A binder for this site on the bacterial ribonuclease VapC had to satisfy two kinds of chemistry at once. Leucine, isoleucine and alanine side chains offered greasy surface to cover, but among them lay arginines, acidic residues and exposed backbone, whose polar groups are costly to bury without a partner.

The target sequence was: MALRLSLDTSFLIDLQRERLKSERDGPAHRFLRRHADAELFLSTVALGEFAEGFADTEDAIVRAVREQHTLVAIDEATALTYAGILRRLRRSGRLIGTNDLWIGVSSLTHGLAVVTANPEHFRRIDGLHVIAHREQGP

The starting design, a helical minibinder of 82 residues, was: MELEEALEELYDEMKEAYREALEEVEESEDPSSDELYEVYLEFREEFLERAKERGLPVARGGGSYLKIYALDDLVDFVERLR

Backbone model:
Amino acid sequence: MALRLSLDTSFLIDLQRERLKSERDGPAHRFLRRHADAELFLSTVALGEFAEGFADTEDAIVRAVREQHTLVAIDEATALTYAGILRRLRRSGRLIGTNDLWIGVSSLTHGLAVVTANPEHFRRIDGLHVIAHREQGP
Amino acid sequence: MELEEALEELYDEMKEAYREALEEVEESEDPSSDELYEVYLEFREEFLERAKERGLPVARGGGSYLKIYALDDLVDFVERLR
């Protein structure tokens, strides 16, 4: 069964940096080659974070990224799950960044594994499958 | 044959025509990234059609392969216009 992967902002940034440096054997490229049949998803929050780095959100690169992924919006189930998890994290003193929480919770509620350069905060979200692409072998 | 290898061979067959189309936009009188993107979309559709004809399992949106080869070339050309 092919994996269903939600690509975090840090993954997109890694991939783009590898492209700009012509490093087509970097960790992000290697991850995608290893998962050639994966279904790729992108949170609209992660899209917004990635697009912020461009002068125009209709930039060809931004449009191509939007086209290459199934977009995952924040629906009602995600919003309510977010509130519960945030409340628990606040009470336990284990807060994570707001955008990371939205990305992680939307991945969780849609049954997706999140792929990220920064797994530690995502792993605070109970039940979320977290893949650290930089820790995968060659 | 591994899926990665089969997709790479398909890209190898198509990449010269794709890159030539991107170059034609780049060398035109008024090159734009919008036109480069349209070349990418046409390539993507043809690639997916040929992959399907070969029975290659590619996910919706062209899977990881289009993301690392066809999009890499698009990015190279778009960045040269900046």

Every structure and every effect on binding described here was computed, and none was measured. Each round was compared with the baseline, the best design up to that point. Replacements always refer to the binder, and target residues are identified as such.

Round 1 made Glu4Ala+Ser33Gln. Glu4, in the first helix, had rested against target Arg33, while Ser33, in the second, had only grazed target Ala60. The modelled interface improved, and the pair entered the baseline. Ala4 made little contact, but Gln33 lay against target Ala60 and hydrogen-bonded to its backbone. The longer amide probably bridged a gap that serine could not, though its contribution was not tested alone.

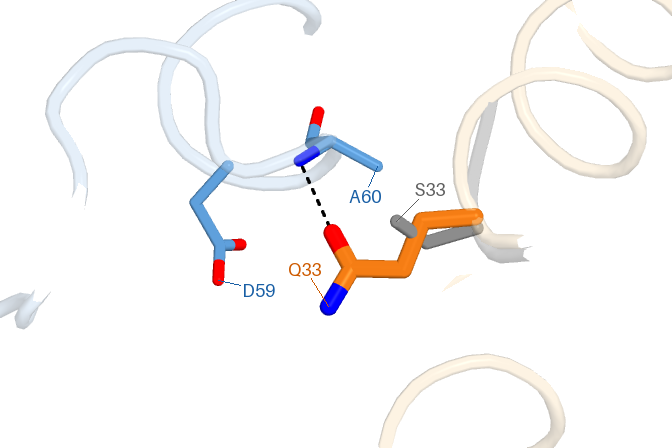
Ser33Gln is shown near target Asp59 and Ala60, with the old side chain in gray, the new one in orange and target residues in blue. Throughout, dashed lines are the polar contacts of just the one model drawn; the discussion ignores those that don't recur across predictions.

Round 2 introduced Asp72Leu+Leu81Val in the third helix. Asp72 had formed salt bridges with target Arg19 and Arg24 and a hydrogen bond with target His29; Leu81 had no stable contact. The variant came out behind in the prediction and was dropped. Leu72 touched target Leu15, Gln16 and Arg19, while Val81 remained uninvolved. Hydrophobic contact was apparently a poor exchange for a carboxylate among basic residues.

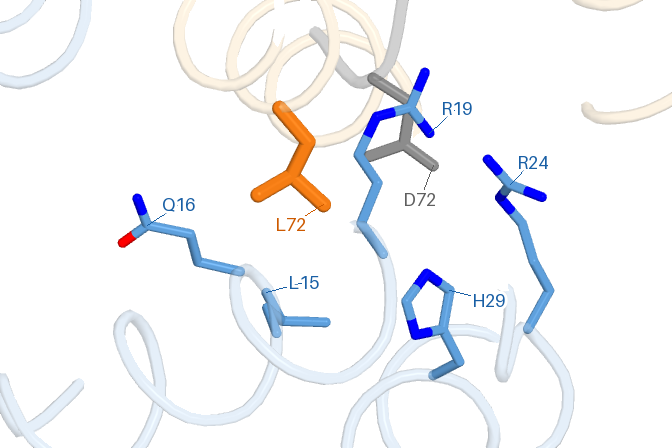
Asp72Leu is shown with target Leu15, Gln16, Arg19, Arg24 and His29.

Val78Ala+Arg82Gln, in round 3, altered the binder's C-terminal end, where Val78 had leaned on target Ile61 and Arg82 had paired with target Asp59. The modelled interface deteriorated sharply. Ala78 no longer reached the target, and neutral Gln82 only brushed the aspartate. Either the lost hydrophobic contact or the lost salt bridge could have been responsible.

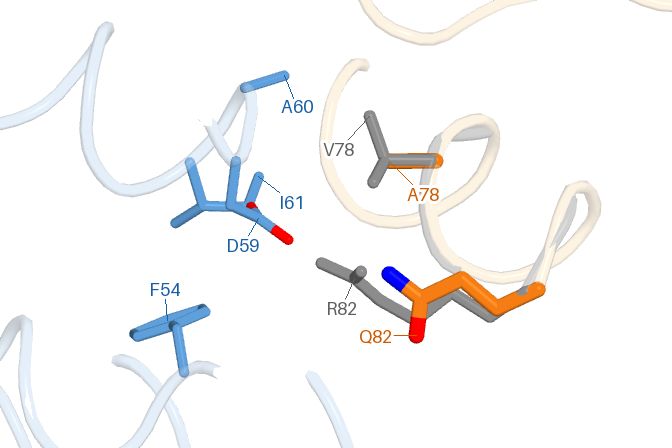
Val78Ala and Arg82Gln appear beside target Phe54, Asp59, Ala60 and Ile61.

Round 4 tried Gly63Asn+Lys67Ser. Gly63, in the loop before the third helix, had skimmed target Ala38 and Leu40. Lys67, in that helix, had contacted target Leu15, Leu32 and Leu40 and hydrogen-bonded to target Arg19, Gln68 and His69. By the model, this design was more likely to bind, and it became the baseline. Asn63 made only faint contact, while Ser67 hydrogen-bonded to target Arg19 and Gln68. Removing a bulky cation from among leucines and near an arginine may have outweighed the contacts surrendered.

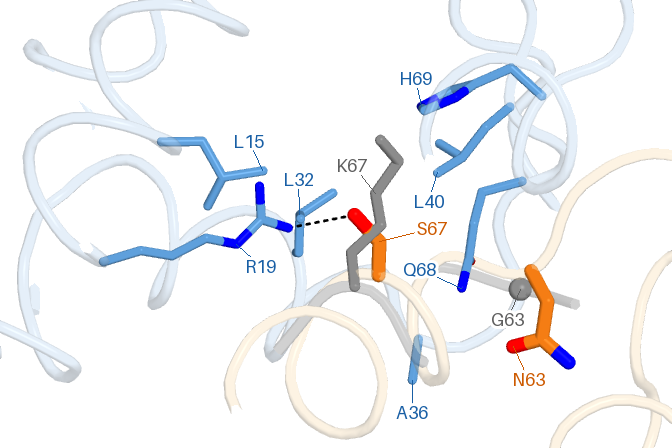
Gly63Asn and Lys67Ser are shown with target Leu15, Arg19, Leu32, Leu40, Gln68 and His69.

In round 5 came Tyr37Asp+Leu71Val. Tyr37, in the second helix, had covered target Arg63 and Ala64, and Leu71, in the third, had met target Arg19, Ala64 and Gln68. The variant scored far below the baseline. It could not be placed reliably on the target, so its contacts were unknown. Shortening both side chains plausibly removed much of the cover around target Ala64.

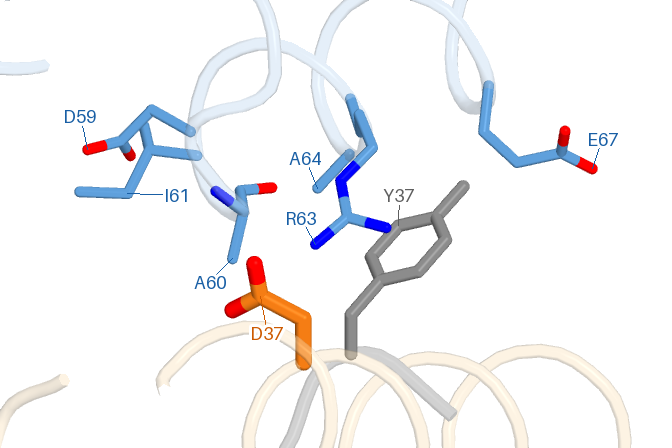
Tyr37Asp is shown near target Arg63, Ala64 and Glu67, with the variant laid onto the earlier design's pose.

Round 6 tested Asn63Ser+Leu66Ser. Asn63 had lightly touched target Leu40 and Gln68, and Leu66, in the third helix, had just reached that same glutamine. The prediction was essentially unchanged, and the baseline stayed. Ser63 settled against target Leu40, while Ser66 had no lasting contact. Neither original side chain seemed to be contributing much at this stage.

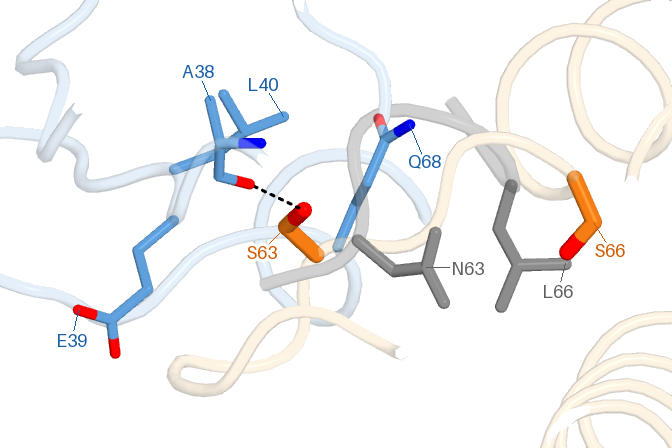
Asn63Ser and Leu66Ser appear with target Ala38, Glu39, Leu40 and Gln68.

Ala4Phe+Tyr65Gly followed in round 7. Ala4 had sat at the fringe of target Arg33 and Ala36, and the loop residue Tyr65 had rested on that alanine. The design scored about level with the baseline and was not kept. Phe4 covered both target residues, whereas Gly65 lost contact. One aromatic ring may simply have compensated for the other on the same patch.

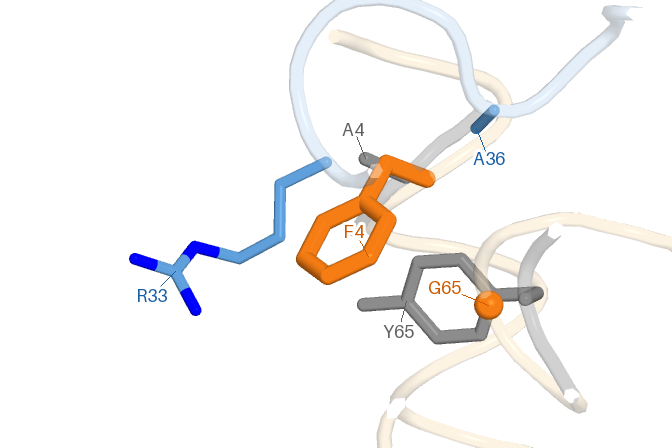
Ala4Phe and Tyr65Gly are shown beside target Arg33 and Ala36.

Round 8 combined Gly61Asn+Leu71Met. Gly61, in the loop, had hovered near target Leu40 and the stretch from target Glu67 to Thr70; Leu71 had still contacted target Arg19, Ala64 and Gln68. The pair came out ahead in the prediction and was carried forward. Asn61 hydrogen-bonded to Thr70 on a target strand, and Met71 retained the arginine and alanine contacts. The new bond, methionine's flexible reach, or both could have helped.

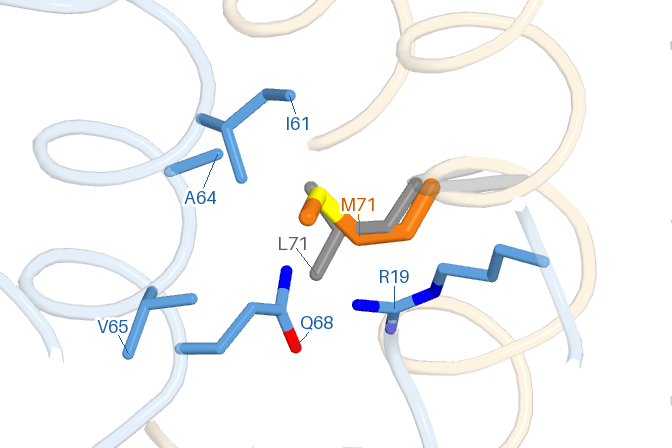
Leu71Met is shown with target Arg19, Ile61, Ala64, Val65 and Gln68.

Round 9 applied Ser64Pro+Asp72Leu. The loop residue Ser64 had touched target Leu32 and Ala36 and hydrogen-bonded to the backbone of target His35, while Asp72 had held target Arg19, Arg24 and His29. This variant was much less likely to bind, by the model. Pro64 added contact with target Ala38 but could donate no hydrogen bond, and Leu72 met target Leu15 and Arg19 without any salt bridge. Losing polar partners in both places probably explained a larger setback than in round 2.

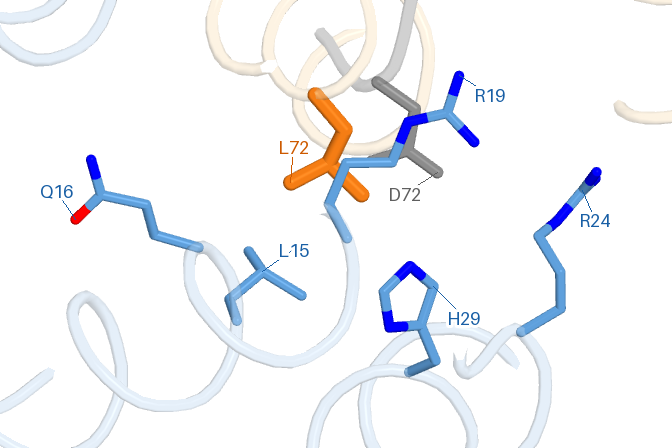
Asp72Leu appears among target Leu15, Gln16, Arg19, Arg24 and His29.

Ala59Pro+Ile68Glu made up round 10. Ala59, in the loop, had grazed target Glu39, and Ile68, in the third helix, had nestled against target His29, Leu32 and Arg33. The modelled interface deteriorated. Pro59 gained contact with target Asp37 and Glu39, but Glu68 kept only the histidine and formed no salt bridge with the arginine. That patch seemed to suit a hydrocarbon better than a charge, although proline may also have strained the loop.

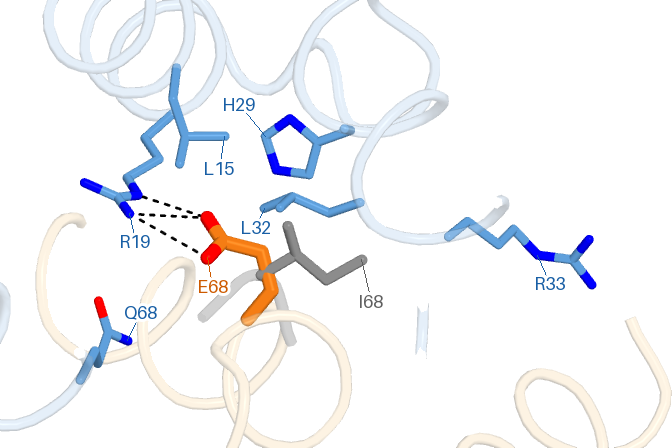
Ile68Glu is shown with target Arg19, His29, Leu32 and Arg33.

Round 11 brought Asp72Leu+Asp76Glu. These aspartates, a helical turn apart, had both paired with target Arg24, and Asp72 had also engaged target Arg19 and His29. The design fell far behind in the prediction. Leu72 again lay against target Leu15 and Arg19, and Glu76 paired with Arg19 instead, leaving target Arg24 without either salt bridge. Asp72Leu had now accompanied setbacks with three different partners, strongly suggesting that the aspartate mattered.

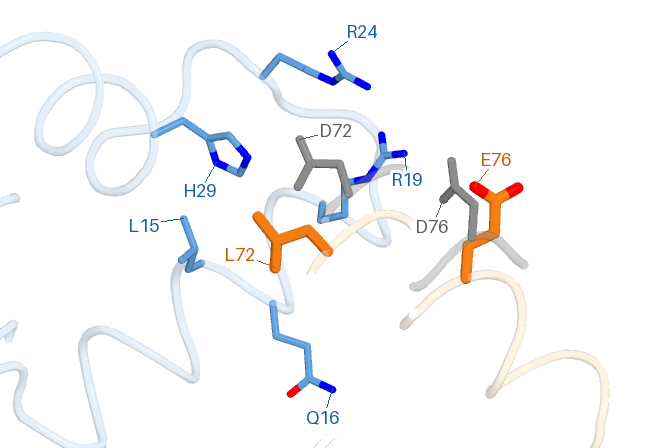
Asp72Leu and Asp76Glu are shown with target Leu15, Arg19, Arg24 and His29.

Round 12 substituted Ser67Ile+Val78Ile. Ser67 had hydrogen-bonded to target Gln68 and, through its backbone, to target Arg19; Val78 had touched target Ile61. The result scored below the baseline. Ile78 preserved its contact, while Ile67 lay against the glutamine with neither hydrogen bond. A bulky, branched residue at 67 may have hindered the backbone's approach to the arginine.

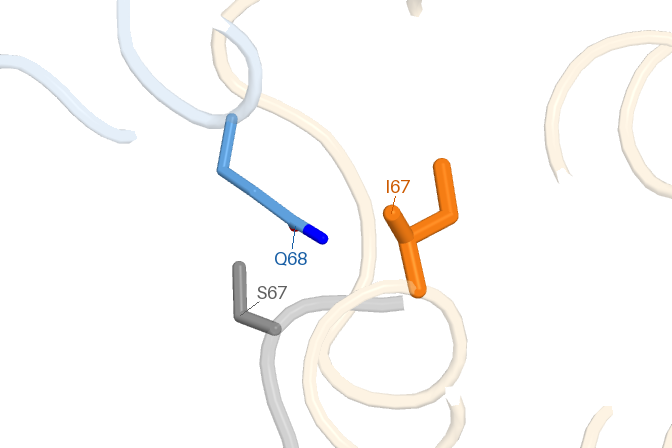
Ser67Ile is shown beside target Gln68, with the old binder laid onto the new pose.

Tyr37His+Ile68Val was the pair in round 13. Tyr37 had spanned target Arg63 and Ala64, and Ile68 had contacted target His29, Leu32 and Arg33. By the model, the variant was less likely to bind. His37 touched target Ala60 and Arg63 and hydrogen-bonded to target Glu67, but left Ala64, and the binder's Arg44 lost its salt bridge to that glutamate. Val68 fell short of target Arg33. The new hydrogen bond apparently did not repay these losses.

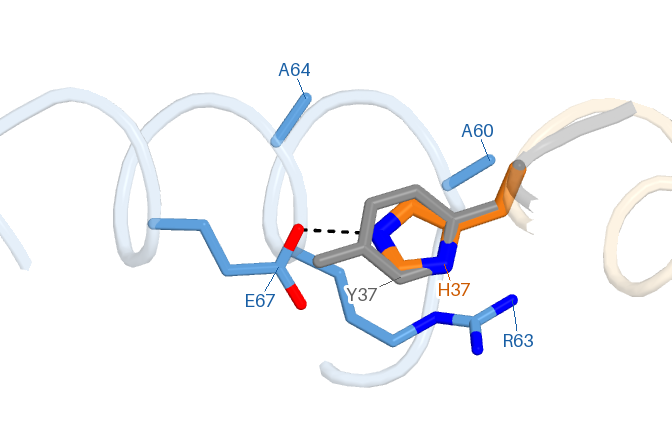
Tyr37His appears with target Ala60, Arg63, Ala64 and Glu67.

Round 14 made Ser64Asn+Ser67Ala. Ser64 had touched target Leu32 and Ala36 and bonded to the backbone of target His35, while Ser67 had bonded to target Arg19 and Gln68. The modelled interface improved, giving a new baseline. Asn64 formed a backbone-to-backbone hydrogen bond with target Ala36, and Ala67 kept the backbone bond to the arginine while resting on the glutamine. The backbone of binder Gly62 now bonded to that glutamine too. The loop seemed to have settled more snugly, and position 67 evidently needed no hydroxyl.

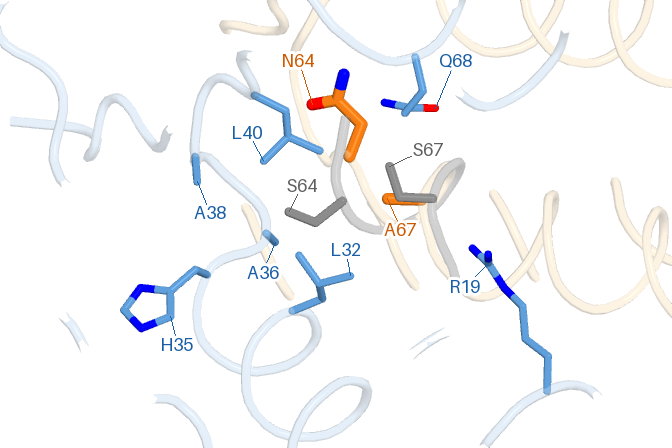
Ser64Asn and Ser67Ala are shown with target Arg19, Leu32, His35, Ala36 and Gln68.

In round 15, Gln33Leu+Arg82Leu replaced the glutamine bonded to the backbone of target Ala60 and the arginine paired with target Asp59. The design scored far below the baseline. Leu33 only skimmed those target residues, Leu82 lost contact, and backbone bonds from binder Gly62, Asn64 and Tyr65 also disappeared. Leucine could supply neither polar interaction, and as in round 3, a large drop coincided with losing Arg82.

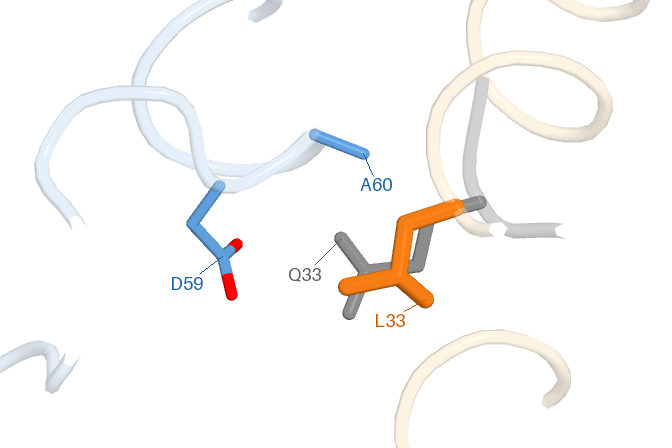
Gln33Leu is shown near target Asp59 and Ala60.

Round 16 examined Gln33His+Tyr40His in the second helix, where Gln33 had bonded to target Ala60 and Tyr40 had lain against target Ala64. The variant came out behind in the prediction and was discarded. His33 made no hydrogen bond, and His40 scarcely reached its alanine. The rings probably lacked glutamine's flexibility and tyrosine's reach, respectively.

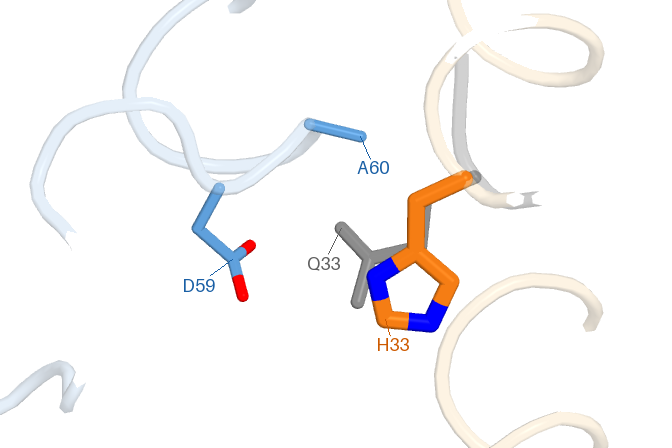
Gln33His is shown beside target Asp59 and Ala60.

The best design was therefore that of round 14, carrying Glu4Ala+Ser33Gln+Gly61Asn+Gly63Asn+Ser64Asn+Lys67Ala+Leu71Met. It scored far above the starting design and had a confidently predicted interface.

Its sequence was: MELAEALEELYDEMKEAYREALEEVEESEDPSQDELYEVYLEFREEFLERAKERGLPVARNGNNYLAIYAMDDLVDFVERLR

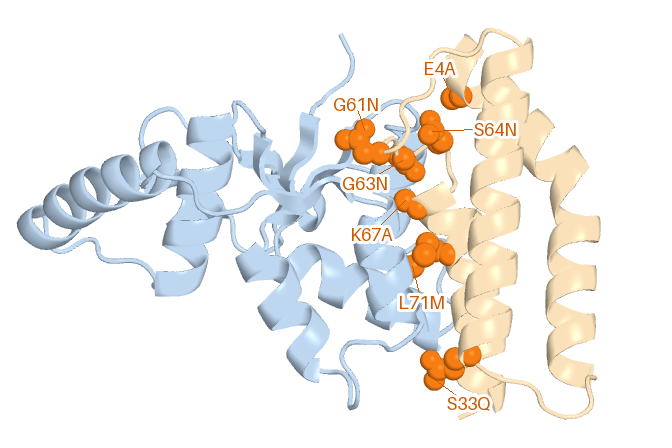
The whole final complex is shown with the target in pale blue, the binder in pale orange and the side chains that differ from the start as orange spheres.

Because replacements came in pairs, the lessons for single positions remained inferences. The predictions favored complementary charges, with binder Asp72 and Asp76 facing target Arg19 and Arg24, and binder Arg82 facing target Asp59. Between these they favored substantial nonpolar or aromatic side chains: binder Tyr37, Tyr40 and Met71 around target Ala64, binder Ile68 against target His29, Leu32 and Arg33, and binder Val78 on target Ile61.

They also favored hydrogen bonds to the target's backbone, from binder Gln33 and from a loop with asparagines at 61, 63 and 64, together with a small residue at binder position 67, whose backbone met target Arg19. What they disfavored was trading salt bridges or hydrogen bonds for hydrophobic contact, adding bulk at 67, and shortening or charging the side chains that covered the target's nonpolar patches.